# Nanobody mutations against an ABM domain-containing protein

The surface covered by this nanobody ran across the target's helices, over a loop and onto a strand, mixing hydrophobic side chains with polar ones. The target was an ABM domain-containing protein from Paraburkholderia. Every structure and binding outcome here came from computation, and none was measured.

Target sequence: MIRINTNGTEAWMIVAIGRFYLRADNISHFEAAWLRVCPLFTNKPGYRGHRLGPQCEDEGCYVLEVEWDSLDAQSAFMMHGDFQTFLHALWPYFSADPDLYHFEPLAQPSRFPAI

Starting nanobody: QVQLQESGGGLVQPGGSLRLSCAASGFTSGNIYDSWVRQAPGEGREWVSTIDVNSGSTYYADSVEGRFTIARDNVKNTLYLLMDSLKSDDTAVYYCARIVFEGLRTMKFYWGQGTQVTVSS

Folding the sequences together gives this model.
């Protein structure tokens, strides 16, 4: 497999971080909706894994971390009609705009045990 | 900066019809989805309908499919919701919203201030 290089080609993987702000009375509805719709993205090409949970400092804020093979893989999901179903099941429970950002992990083989 | 302003709400009898409008001002680029969301008194927000501005694809909640039609006039930069066969449980404040993706780095939500729809006999 062709490799990470230092010339600015695409990354090994991309980590997407989303922070979702919820009202307290919507948390259980959000979690139920999440369980119904998360399969819409977990079976897409390039998906590697995800974690979701309440932020320790603010339990009304949920943090989603998703690992993708590439930005293209995530972009392909976001253009898929299943993304609309996924998005619309969740976003009405938000109390504010989500924060979304991405980073490229340092290009190191995993040297650490799985969490 | 995007601003959204709804209009067209009002009082209507069951079985009646209304057309809601949402005028958008300001410039946006990227992948744009325009939506209607409603909130009845004492309830959470309920997604109603979405249109993908680029492709024209439309999406509806089960509770309104077949009765409501989302449409967009690109020249006027105006979103519409045509509501037919209205029922009392359609009573809510209706909000328009715009979701903008620019690449994978920008996801922004813009909300209007809402327009009241009341269906009563």
């Amino acid at each position: 497999m062709i490799r990470i290089n230092t010339n600015g080609t695409e990354a090994w993987m991309i980590v997407a971080i989303g922070r979702f702000y919820l009202r307290a009375d919507n948390i259980s509805h959000f979690e139920a909706a999440w369980l119904r719709v998360c399969p819409l993205f977990t079976n897409k090409p390039g998906y590697r894994g995800h974690r979701l949970g309440p932020q320790c400092e603010d339990e009304g804020c949920y943090v989603l971390e998703v690992e993708w093979d590439s930005l293209d893989a995530q972009s392909a999901f976001m253009m898929h009609g299943d993304f609309q179903t996924f998005l619309h099941a969740l976003w009405p429970y938000f109390s504010a705009d989500p924060d979304l950002y991405h980073f490229e992990p340092l290009a190191q083989p995993s040297r650490f045990p799985a969490i | 900066q995007v601003q959204l302003q709804e209009s067209g709400g009002g009082l209507v009898q069951p079985g009646g019809s209304l057309r809601l409008s949402c005028a958008a001002s300001g410039f946006t680029s990227g992948n744009i989805y325009d939506s209607w969301v409603r909130q009845a008194p004492g309830e959470g927000r309920e997604w109603v309908s979405t249109i993908d501005v680029n492709s024209g694809s439309t999406y509806y909640a089960d509770s309104v499919e077949g009765r409501f039609t989302i449409a967009r006039d690109n020249v006027k930069n105006t979103l519409y919701l045509l509501m037919d066969s209205l029922k009392s449980d359609d009573t809510a404040v209706y909000y328009c919203a715009r979701i903008v993706f620019e690449g994978l780095r920008t996801m922004k939500f813009y909300w209007g201030q809402g327009t009241q729809v009341t269906v009563s006999s």

Numbering ran sequentially along each chain, with no antibody scheme. Each mutant was made from, and compared with, the best design so far, called the parent sequence.

## I99R

The model said that I99R weakened the interface with the target. Ile99, in the binder's CDR3 loop, had rested against target Leu87 and Trp91, and the mutant could not be placed reliably. A long, charged side chain may have fitted poorly among the neighbours it had here. The parent sequence stood.

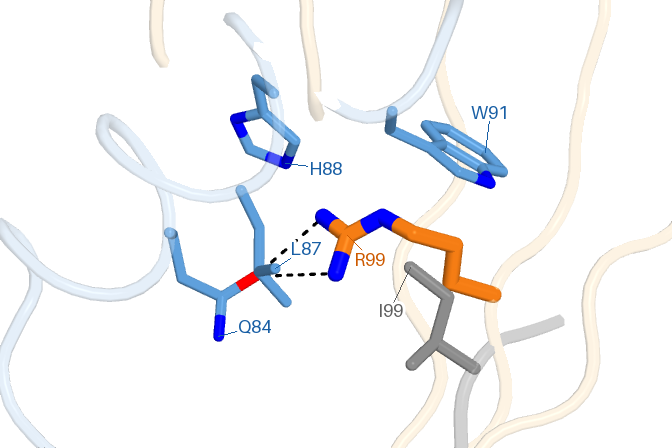
I99R beside target Gln84, Leu87, His88 and Trp91, with the old side chain gray, the new one orange and target residues blue. These views use one predicted model apiece and draw its polar contacts as dashes; the text counts only contacts that most of the models share.

## R105T

Introduce R105T, and what you got was a large improvement in predicted binding. Arg105 in CDR3 had only grazed Leu100 and His102 on the target's strand, whereas threonine settled against Leu100. A compact side chain probably suited that spot better, even though binder Leu104 lost touch with target Ser75. R105T was carried forward.

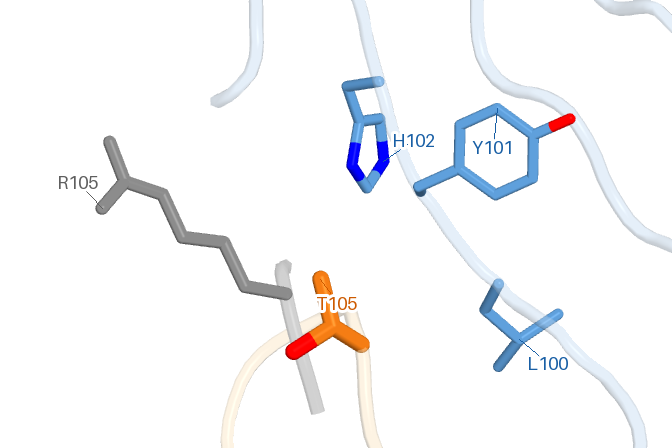
R105T beside target Leu100, Tyr101 and His102.

## M107I and F109N

The expected effect of M107I with F109N on affinity was strongly detrimental. In CDR3, Met107 had lain against target Leu87, Pro98 and Leu100, while Phe109 covered target Trp91, Phe94, Asp97 and Pro98 and made a backbone hydrogen bond to Asp97. No convincing complex emerged. Lost hydrophobic packing was a likely cause, though neither mutation could be blamed alone. Both were dropped.

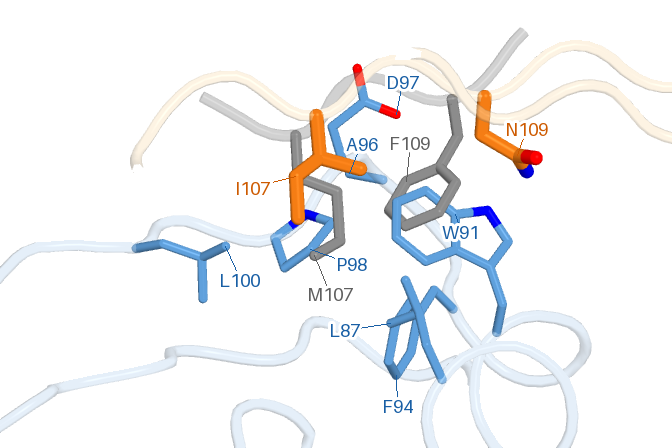
M107I and F109N among target residues including Leu87, Trp91, Phe94 and Pro98.

## T105V

According to the model, T105V left the interface about as strong as before. Valine, similar in shape to threonine, kept this CDR3 position against target Leu100, suggesting that the hydroxyl mattered little. Thr105 stayed.

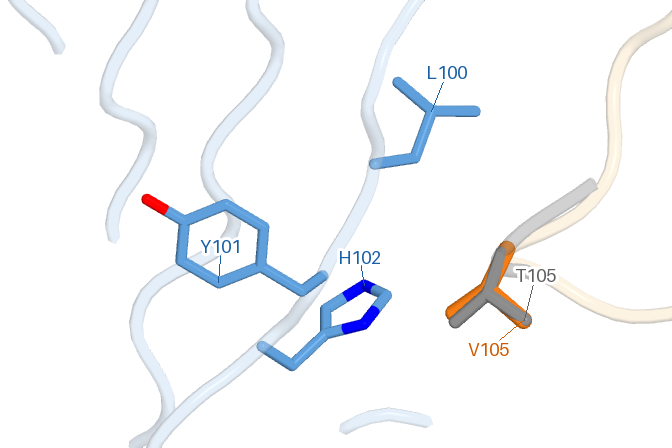
T105V beside target Leu100, Tyr101 and His102.

## Y33S and Y59S

Introducing Y33S and Y59S gave a steep decline in predicted binding. Tyr33 in CDR1 had hydrogen-bonded to target Gln84, and Tyr59 in CDR2 had leaned on the same residue. Ser33 bonded to target His88 instead, Ser59 made no lasting contact, and binder Leu104 traded target Leu71 for Ser75. Two small serines apparently could not replace the rings' coverage of the helix, and neither was kept.

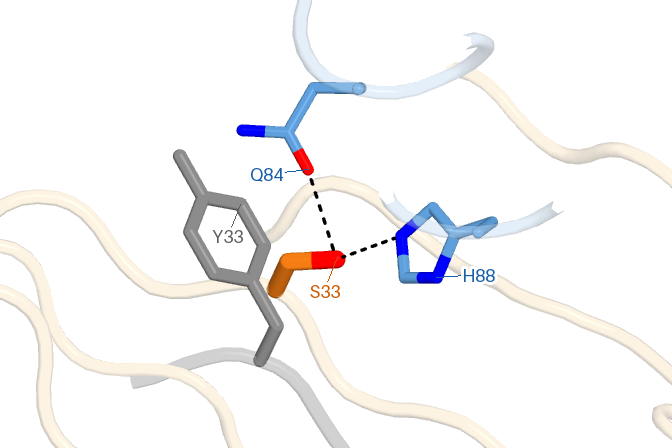
Y33S beside target Gln84 and His88.

## I99R and F101I

The computed effect of I99R with F101I on affinity was beneficial. In CDR3, Arg99 kept the contact with target Trp91 and added hydrogen bonds to Gln84 and His88. Ile101 only brushed target Met78, Phe83 and Leu87, where phenylalanine had packed. Elsewhere, binder Tyr59 and Leu104 reached target His88 and Ser75 respectively, while framework Arg45 lost hydrogen bonds to target Pro92 and Tyr93.

Recall that I99R alone had fared worse. Perhaps the smaller residue at 101 made room for arginine, although R105T had also arrived since then. Both mutations joined the parent sequence.

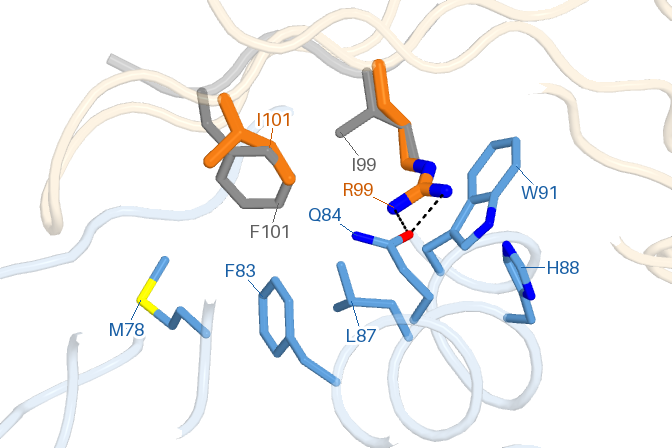
I99R and F101I with target Met78, Phe83, Gln84, Leu87, His88 and Trp91.

## L104G

The model said that L104G greatly weakened the interface. Leu104 in CDR3 had nestled among target Leu71, Ser75, Met78 and His102, and with glycine there was no dependable binding arrangement. Removing the side chain presumably emptied that niche and loosened the loop. Leucine remained.

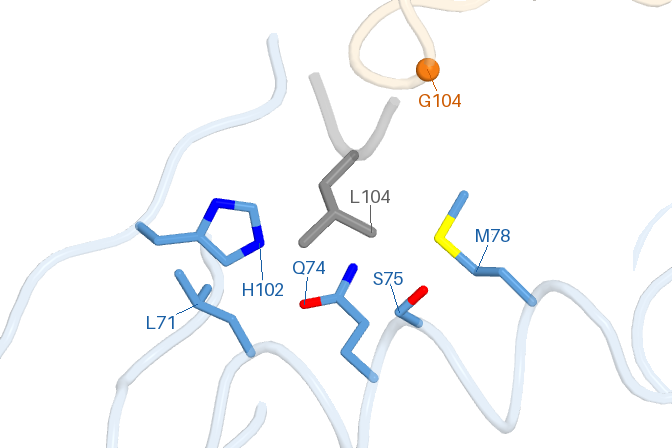
The L104G mutant laid onto the parent's pose, near target Leu71, Ser75, Met78 and His102.

## T50L

With T50L, what you got was a sharp fall in predicted binding. Thr50 in CDR2 had both touched and hydrogen-bonded to target His88. Leucine lacked the hydroxyl and added bulk, either of which might explain why the mutant's placement was uncertain. It was set aside.

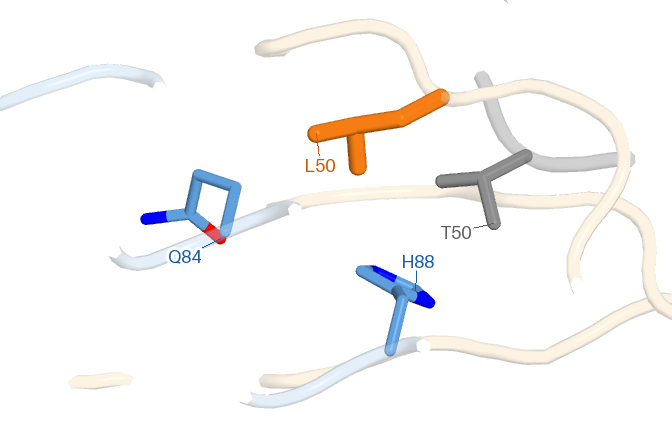
T50L beside target Gln84 and His88.

## S35F

For modelled affinity, S35F was highly detrimental. Little Ser35 in CDR1 had sat against target Trp91, which binder Val37, Ala97 and Trp111 also touched. The mutant gave no trustworthy complex, probably because another ring overcrowded that space. Serine was retained.

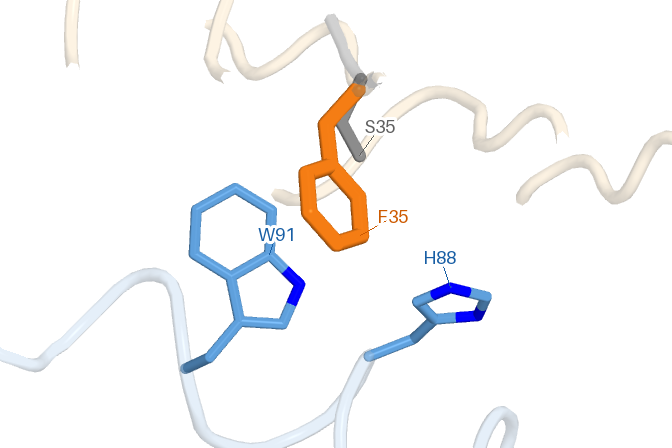
The S35F mutant laid onto the parent's pose, near target His88 and Trp91.

## T105D

In the model, T105D left the interface essentially intact. Aspartate only skimmed target Leu100, and its CDR3 neighbour Leu104 lost contact with target His102. These losses cost little, for reasons the contacts did not reveal. The parent sequence kept threonine.

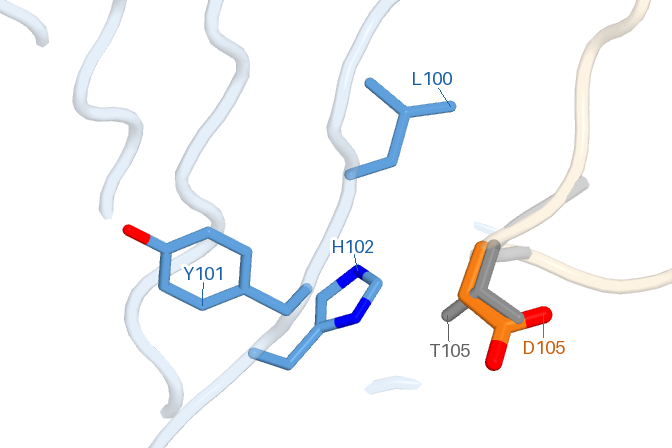
T105D beside target Leu100, Tyr101 and His102.

## R99E

Introducing R99E brought a large drop in expected binding. Binder Arg99 had hydrogen-bonded to target Gln84 and His88 while lying against Trp91. Glutamate, shorter and negatively charged, presumably could not reproduce that reach or donate those bonds, and the model found no reliable fit. Arginine stayed.

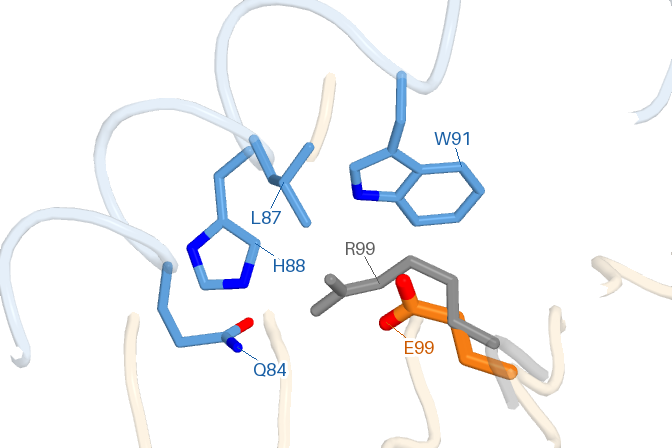
The R99E mutant laid onto the parent's pose, near target Gln84, Leu87, His88 and Trp91.

## T50Y and F109R

The predicted effect of T50Y with F109R on affinity was severely detrimental. A bulky ring replaced the binder's small hydrogen-bonding partner for target His88, and a charge replaced its ring against target Trp91, Phe94 and Pro98. Either could have caused the lack of a well-defined complex, and the pair was discarded.

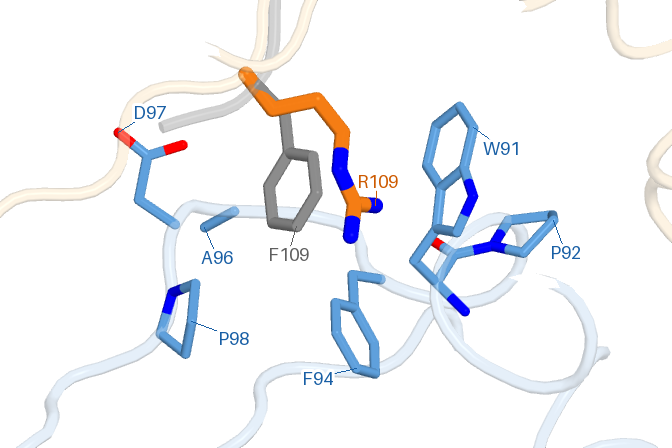
F109R in the mutant laid onto the parent's pose, near target Trp91, Phe94, Asp97 and Pro98.

## N31R

The model said that N31R strengthened the interface. Asn31 in CDR1 had made no consistent contact, but arginine hydrogen-bonded to the backbone of target Met78 and lay against Met79. Its length apparently bridged a gap that asparagine could not. N31R entered the parent sequence.

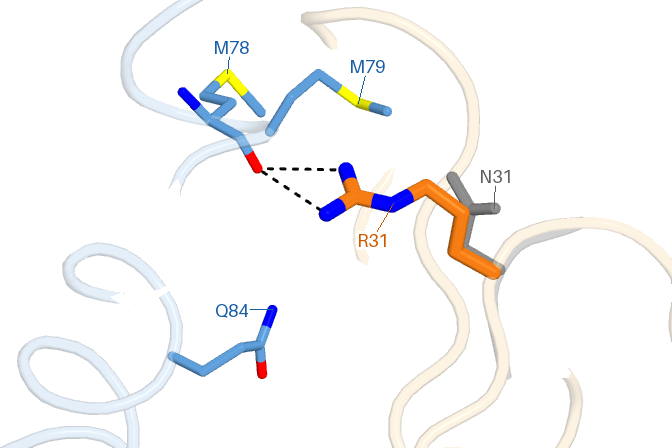
N31R beside target Met78, Met79 and Gln84.

## R31M

Put in R31M, and what you got was a major decline in computed binding. Methionine held neither target Met78 nor Met79, and a regained hydrogen bond from binder Tyr33 to target Gln84 did not compensate. Length alone therefore seemed insufficient without arginine's hydrogen-bonding tip. Arg31 was kept.

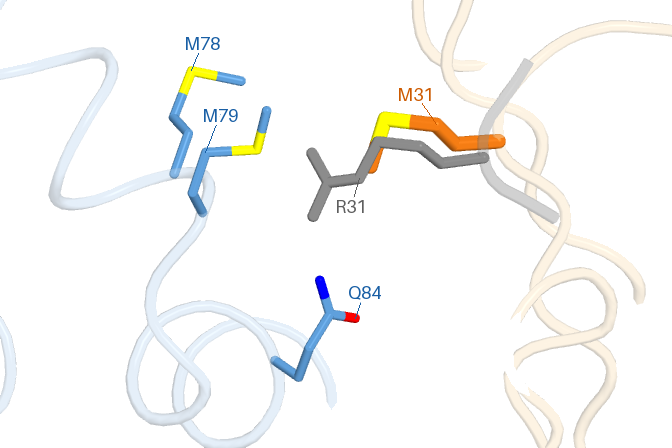
R31M beside target Met78, Met79 and Gln84.

## I101S and M107N

The expected effect of I101S with M107N on affinity was very harmful. In CDR3, Ile101 had touched the target only lightly, but Met107 had spanned target Phe83, Leu87, Pro98 and Leu100. The mutant could not be positioned with confidence. Small polar residues probably suited this greasy patch poorly, though their separate effects were unknown. Neither was adopted.

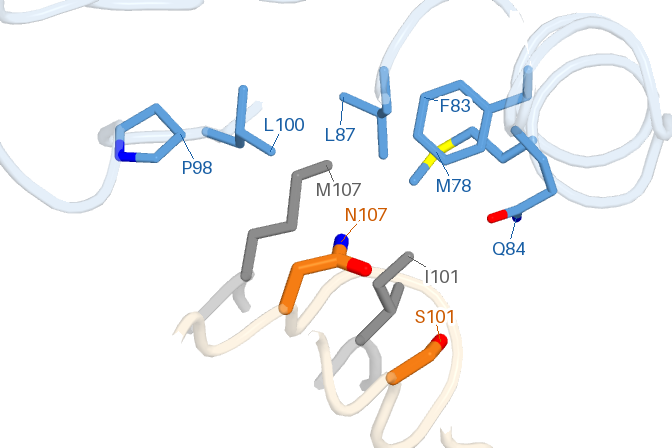
I101S and M107N among target residues including Phe83, Leu87, Pro98 and Leu100.

## R99K and L104H

By the model's account, R99K with L104H weakened the interface considerably. In CDR3, Lys99 still bonded to target Gln84, but lost the bond to His88 and touched Leu87 instead of Trp91. Binder Thr50 also lost its bond to His88. His104 preserved leucine's contacts and added a hydrogen bond to target Ser75. The losses around His88, or a polar ring in leucine's niche, may have outweighed that gain. The parent sequence stood.

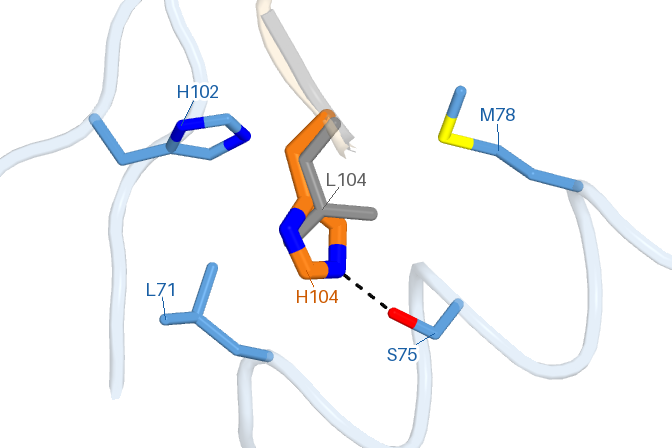
L104H beside target Leu71, Ser75, Met78 and His102.

## The design with N31R, I99R, F101I and R105T

The best design overall carried these four mutations and was predicted to bind far better than the start.

Final nanobody: QVQLQESGGGLVQPGGSLRLSCAASGFTSGRIYDSWVRQAPGEGREWVSTIDVNSGSTYYADSVEGRFTIARDNVKNTLYLLMDSLKSDDTAVYYCARRVIEGLTTMKFYWGQGTQVTVSS

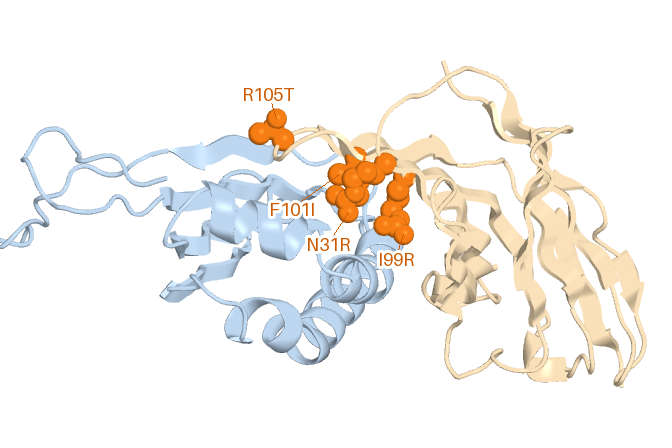
The whole final complex, with the target pale blue, the binder pale orange and side chains that differ from the start as orange spheres.

So what did this target want? The predictions favored hydrophobic CDR3 side chains on its hydrophobic patches: Leu104 by target Leu71, Met107 across target Phe83, Leu87 and Leu100, and Phe109 by target Trp91 and Phe94. The evidence for positions 107 and 109 came only from paired mutations.

Along the helices, they favored hydrogen-bonding binder residues of suitable reach: Arg31 to the target's Met78 backbone, Thr50 to target His88, and Arg99, accompanied by Ile101, to target Gln84 and His88. They also favored keeping the binder's Tyr33 and Tyr59 as a pair, a small residue at 35, and a short one at 105, where threonine, valine and aspartate fared alike.

The things to avoid, by these predictions, were added bulk at binder positions 35 and 50, glycine at 104, glutamate at 99, methionine at 31, arginine at 105, and polar replacements around the hydrophobic contacts of CDR3.